Changing a minibinder against a Kerstersia MerR regulator

The target is a DNA-binding transcriptional MerR regulator from Kerstersia.

Target sequence: MPAPNWSISELSSEFGITPRTLRFYEDKGILAPARHGRHRIYGARDRARLVLTLRARAVGLALDDIRGLLDIYTGPDSTQAQIRACANKLEIHRQFLLSQRQEIDLMLARVEEQIQDCLNKLNPED

Starting binder sequence: DEFGDNFFRDFLRYQLIDAAESKGGSEEALEEAKEELYENLIEDLRRRRRERADEDDDDEDSEEAFERLKNYYKDQLQDVFDEVRDLFRSRRQ

Predicted complex (target, then binder):
Amino acid sequence: MPAPNWSISELSSEFGITPRTLRFYEDKGILAPARHGRHRIYGARDRARLVLTLRARAVGLALDDIRGLLDIYTGPDSTQAQIRACANKLEIHRQFLLSQRQEIDLMLARVEEQIQDCLNKLNPED
Amino acid sequence: DEFGDNFFRDFLRYQLIDAAESKGGSEEALEEAKEELYENLIEDLRRRRRERADEDDDDEDSEEAFERLKNYYKDQLQDVFDEVRDLFRSRRQ
């Protein structure tokens, strides 16, 4: 019984992404479609990796970190250890996002000062 | 649909599909993969309980917590199995 598969156009249509994005994920080692002639054939494993990749992107993970998550699943550890490793990587990302938020707050304060400075020069009192 | 799930279900889905494909990718292989993954999850829970039971004498509360987590894993894995089985059926051409 043949396993299910998808063409590049079927996956891109299903998930609302471009074929270029799918080829990019292949170049990054996230997807590994088979070839039938010139055509890429994605299996259920590739589709599952794509779903996880898109969820990870939605929370701001970089592609290298996404590959790290995927690599946890193929490692030799017990299933529970793999789940804990995934949670640990996501906690590290949460701390990174908190640090980024602090930096953005500082930049916003600086921009607000520059806006006020500009407005003061346009609005002399006499 | 699948984007409404969480990372835990993504993990289970990937593990289930990977195991099933290594067994030939049939619905029978999918069922075997489900049972194998469930037993691995439960065995790991039992090992962690043994490692934590050195000074603890609340066996009744610990047993209830174990049963709740076991039922949670069973339910989640069954949901993922049903999803993957339906996906396999819809794409078998």

All structures and binding effects here are computed predictions that await experimental testing.

The verdict on G24->S was essentially unchanged predicted binding. This loop glycine only brushed target M1, and serine made no lasting contact. Binder Q15 gained a hydrogen bond to target T79 without evident benefit, and the starting binder remained the parent sequence.

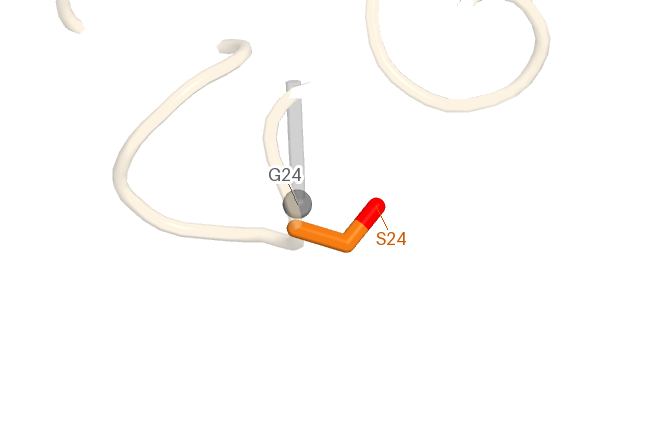
G24->S, with no target residue near enough to draw; close-ups show old side chains in gray, new ones in orange and target residues in blue. Each close-up shows one of several predicted models, with close polar atoms joined by dashes; some don't hold up in repeat predictions, and the text doesn't count them.

Versus the parent sequence, F8->Y + E21->D + R48->K was predicted to bind about equally well. Each change preserved its residue's character. Tyrosine rested against target I83 as phenylalanine had, aspartate still grazed target R45, and lysine left a positive charge beside target R84. None was kept.

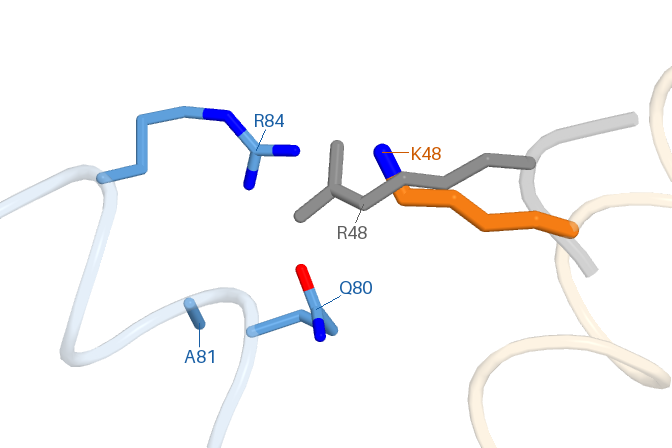
R48->K with target Q80, A81 and R84.

Introduced into the binder, R13->N + E21->W + N40->T compromised the predicted affinity. Asparagine removed a positive charge near target R55, and position 40 still only skimmed target T79. Tryptophan lay against target A3, whereas glutamate had lightly touched A44 and R45. Losing an acid near that arginine may have hurt, but the changes were not tested separately.

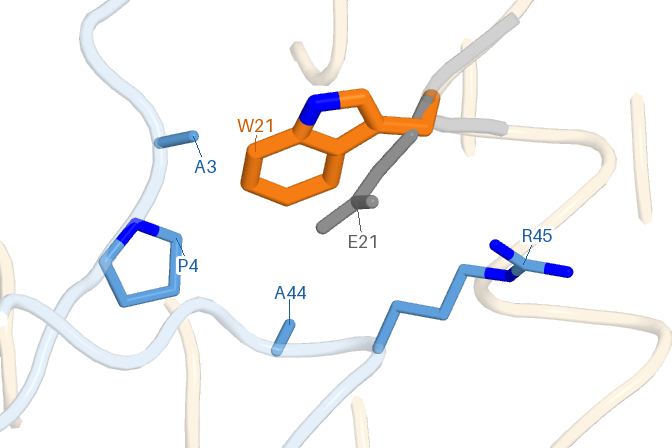
E21->W with target A3, P4, A44 and R45.

Following E2->G, the modelled complex showed much the same binding. Neither residue at this N-terminal loop position made steady contact with the target, and the parent sequence was retained.

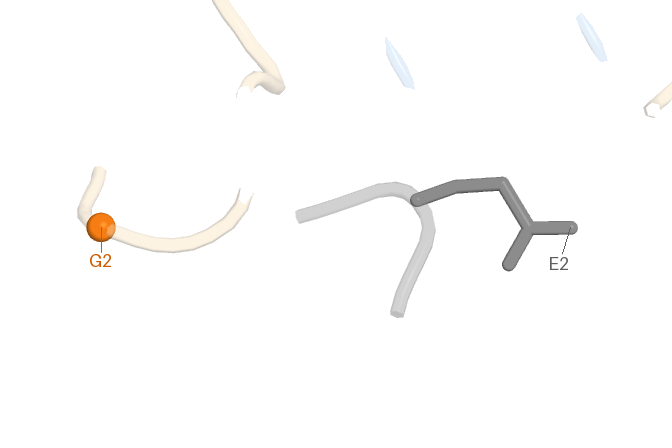
E2->G, with the old binder laid onto the new pose and no target residue near enough to draw.

In comparison to the parent sequence, the binder carrying F8->H + L45->A + R92->H showed a loss of predicted affinity. It could not be placed reliably on the target. Previously, binder F8 had covered target I83, L45 had grazed Q80, and R92 had leaned on M1. Histidine is more polar than phenylalanine or tyrosine and may have suited the isoleucine less well, though any of the three changes could have been responsible.

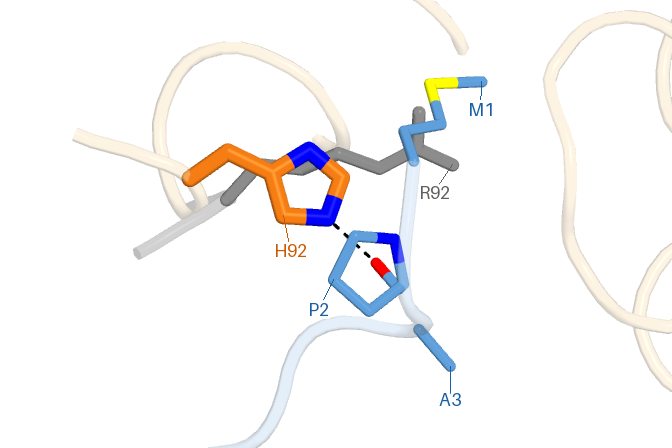
R92->H with target M1, P2 and A3.

The verdict on E21->P + D44->L + R47->K was sharply reduced predicted binding, with no dependable model of the complex. In the binder's second helix, D44 had sat against target Q80, and R47 had hydrogen-bonded to target S78. Besides disturbing those contacts, the design put proline into the first helix, where its missing backbone NH could have broken the helical hydrogen bonding.

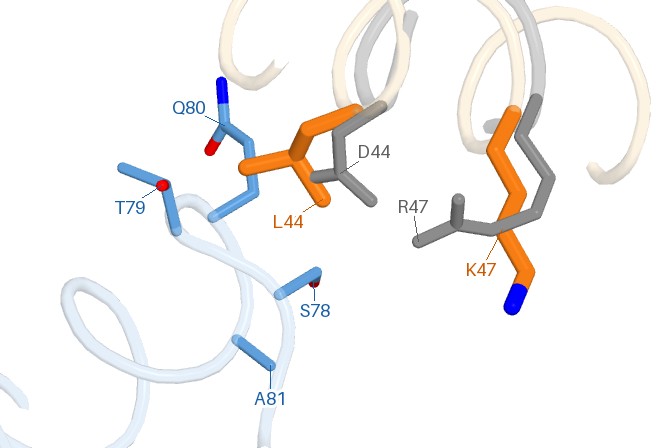
D44->L + R47->K laid onto the parent's pose, with target S78, T79, Q80 and A81.

Versus the parent sequence, L87->D was predicted to bind far worse. This leucine in the binder's third helix had nestled against target W6 and R47, and the aspartate version found no convincing placement. Since the change came alone, it suggested that the site needed nonpolar bulk, for which a small acid was no substitute even beside an arginine.

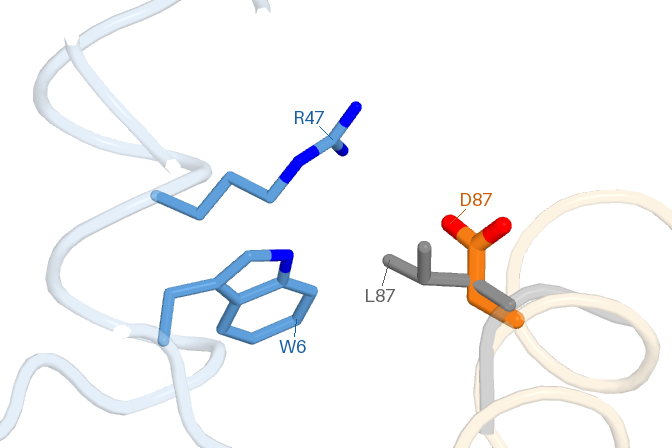
L87->D laid onto the parent's pose, with target W6 and R47.

Introduced into the binder, F7->M + G24->S + R91->P severely compromised the predicted affinity and left the binding mode uncertain. Binder F7 had lain against target R55, A56, V59 and L90. Binder R91 had packed against target P4 and W6, hydrogen-bonded to the N5 backbone and formed a salt bridge with E10. Proline could not reproduce that network and might also have distorted the third helix. G24->S alone had been neutral, which pointed to the other two changes.

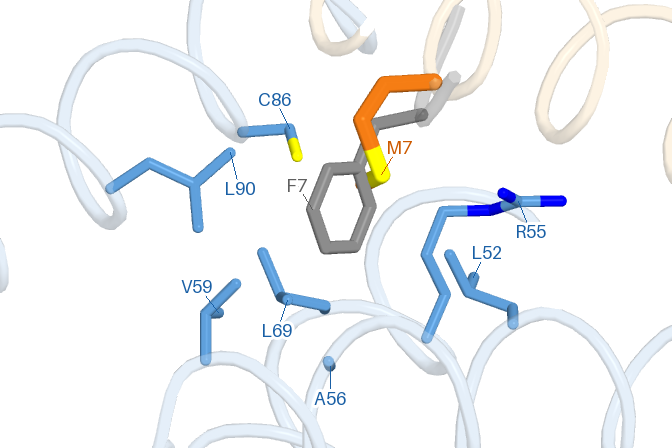
F7->M with target L52, R55, A56, V59, L69, C86 and L90.

Following D10->S + E21->R + R92->H, the complex showed greatly impaired predicted binding, and its arrangement was unresolved. Binder D10 had touched target L52 and made a salt bridge with R55, which serine cannot do. Position 21 turned positive near target R45, and the binder arginine against target M1 was replaced. Removing two acids from a surface facing arginines was a plausible cause.

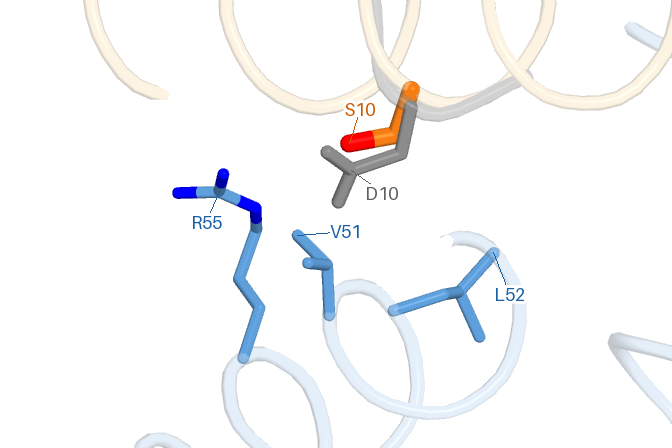
D10->S laid onto the parent's pose, with target V51, L52 and R55.

In comparison to the parent sequence, the binder carrying F3->N showed a gain in predicted affinity. Neither side chain in this loop held a steady target contact, so local contacts did not explain it. The additions were in the binder's second helix: N40 met target P76, L41 met Q80, and D44 formed a salt bridge with R84. The binder may have settled slightly differently. This design became the parent sequence.

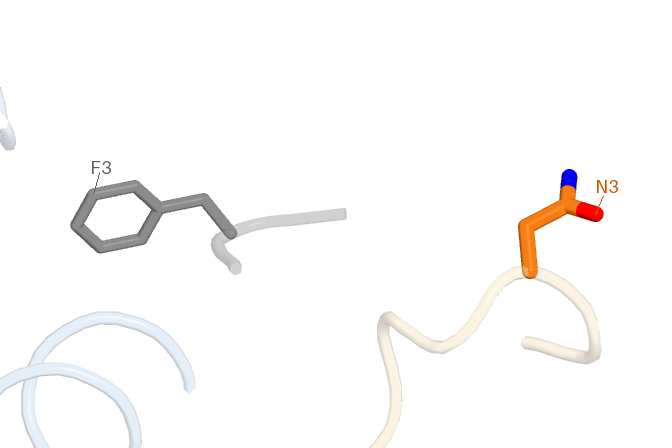
F3->N, with the old binder laid onto the new pose and no target residue near enough to draw.

The verdict on Y14->S + D44->N + R91->Y was greatly reduced predicted binding, without a trustworthy placement. Binder Y14 had lain among target R45, A48, R49 and L70, hydrogen-bonding to both arginines and the L70 backbone. Serine was presumably too short to fill that space. The other changes removed the charges that paired with target R84 and E10, so three anchoring points were altered together.

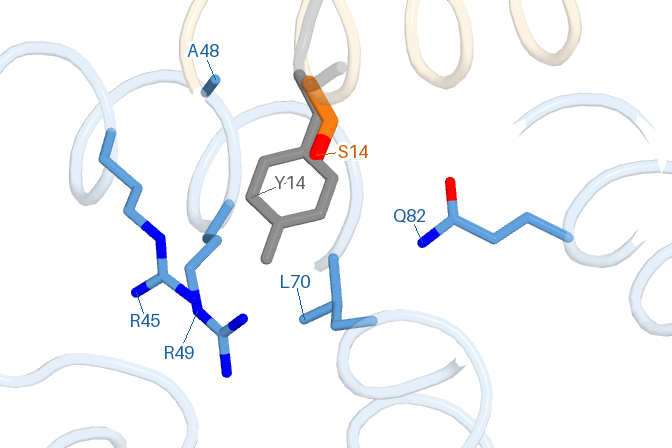
Y14->S laid onto the parent's pose, with target R45, A48, R49, L70 and Q82.

Versus the parent sequence, Q15->N + D18->S + R48->E was predicted to bind better. The shorter amide at binder position 15 hydrogen-bonded to both target T79 and Q82, where glutamine had bonded only to Q82. Serine at 18 gave up a salt bridge with target R45. At 48, glutamate turned a like-charge encounter with target R84 into a salt bridge, which the earlier lysine could not have done. The new bonds probably outweighed the lost one, and all three changes were carried forward.

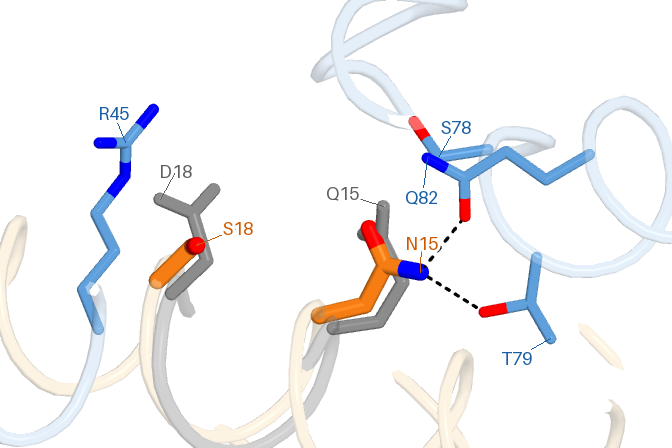
Q15->N + D18->S with target R45, S78, T79 and Q82.

Introduced into the binder, L12->W + D44->W + F88->M badly compromised the predicted affinity, and no reliable complex emerged. Binder L12 had rested on target T79, and F88 on target P4 and A44. Binder D44, although near the like-charged target D77, had contacted Q80 and paired with R84. Two tryptophans may have crowded this region while also costing the salt bridge.

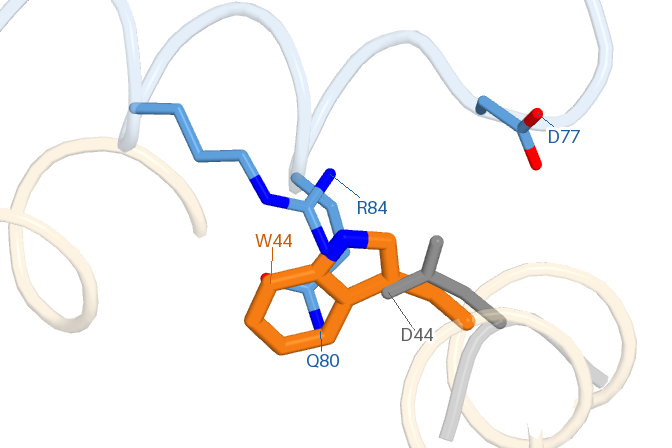
D44->W laid onto the parent's pose, with target D77, Q80 and R84.

Following E21->Q, the complex showed strongly impaired predicted binding and no well-defined arrangement. Binder E21 had only just reached target A44 and R45, too little contact to explain so large a loss. Glutamine keeps the size but removes the charge, so longer-range attraction may have mattered. Consistent with this, the design with aspartate here held level, while those with tryptophan, proline or arginine fell back.

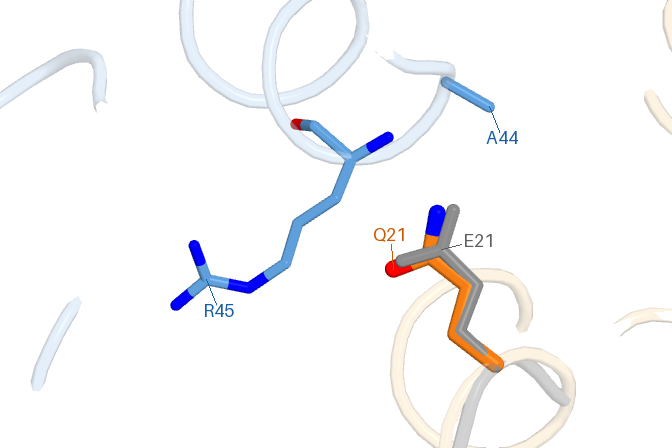
E21->Q laid onto the parent's pose, with target A44 and R45.

In comparison to the parent sequence, the binder carrying Y14->F showed a loss of predicted affinity. The ring still lay against target R45 and R49 and now touched Y73 and T74, but the hydrogen bonds to the arginines and the L70 backbone were gone. Binder F7 and F11 also traded contacts with target C86 for ones with Y73. The hydroxyl apparently helped hold the first helix in position, and tyrosine was retained.

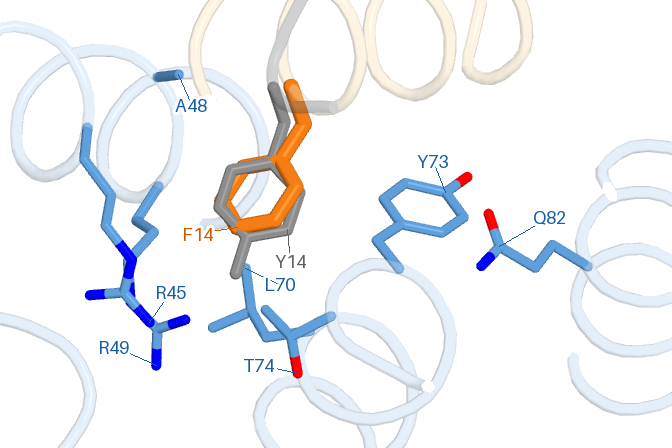
Y14->F with target R45, A48, R49, L70, Y73, T74 and Q82.

The verdict on D5->N + F7->L + F11->I was improved predicted binding. Asparagine gave up the binder loop's salt bridge and backbone hydrogen bond to target R55. Leucine kept contact with target R55, A56, C86 and L90 and added L52. Isoleucine stayed on target Q82, I83 and C86 but left L52 and L69. Meanwhile, binder Y14, N15 and S18 all came against target Y73. The smaller hydrophobic side chains may have let the helix seat better, though no single change could be credited. All three were kept.

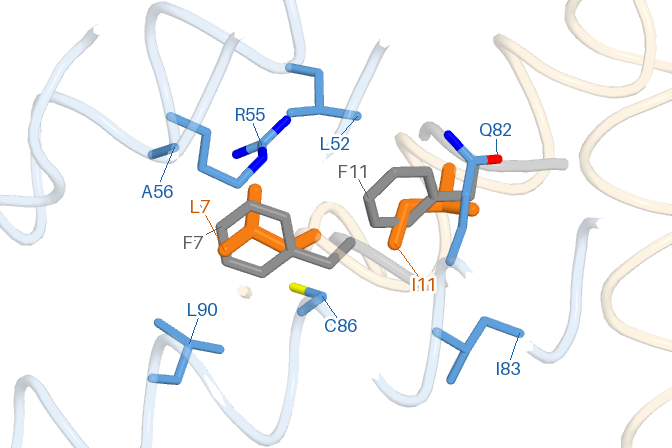
F7->L + F11->I with target L52, R55, A56, Q82, I83, C86 and L90.

That design was the best overall, with a confidently modelled interface and far better predicted binding than the start. It carried F3->N + D5->N + F7->L + F11->I + Q15->N + D18->S + R48->E.

Final binder sequence: DENGNNLFRDILRYNLISAAESKGGSEEALEEAKEELYENLIEDLRRERRERADEDDDDEDSEEAFERLKNYYKDQLQDVFDEVRDLFRSRRQ

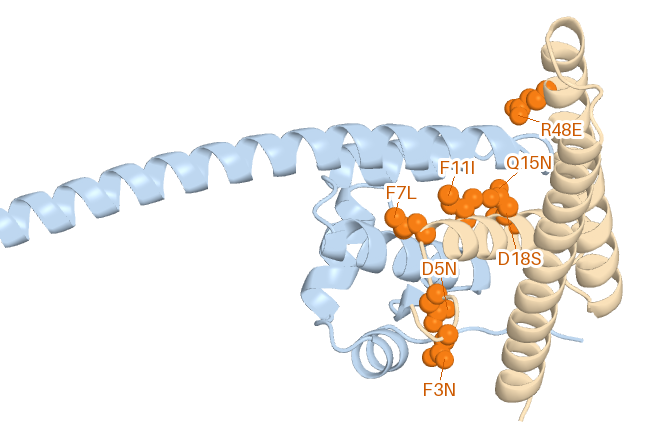
The final complex, with the target in pale blue, the binder in pale orange and side chains that differ from the start as orange spheres.

For this target, the predictions favored a first helix with aliphatic residues at binder positions 7 and 11, covering target L52, I83, C86 and L90, and an aromatic ring at 8. They favored tyrosine at 14, hydroxyl included, between target R45, R49 and L70, and a short amide at 15 for target T79 and Q82. Acids at binder positions 10, 21, 44 and 48 suited the nearby target R55, R45 and R84, although those at 5 and 18 could be spared in combination with other changes. On the third helix, binder L87 and F88 supplied nonpolar cover around target P4 and W6, while R91 paired with target E10. In the binder's N-terminal loop, asparagine was preferred to phenylalanine at 3.

The clearest things to avoid, each tested alone, were aspartate at binder position 87, neutralizing 21 and removing the hydroxyl at 14. Combined changes also argued, less directly, against helical prolines, tryptophans at 12 and 44, and a positive charge facing target R84.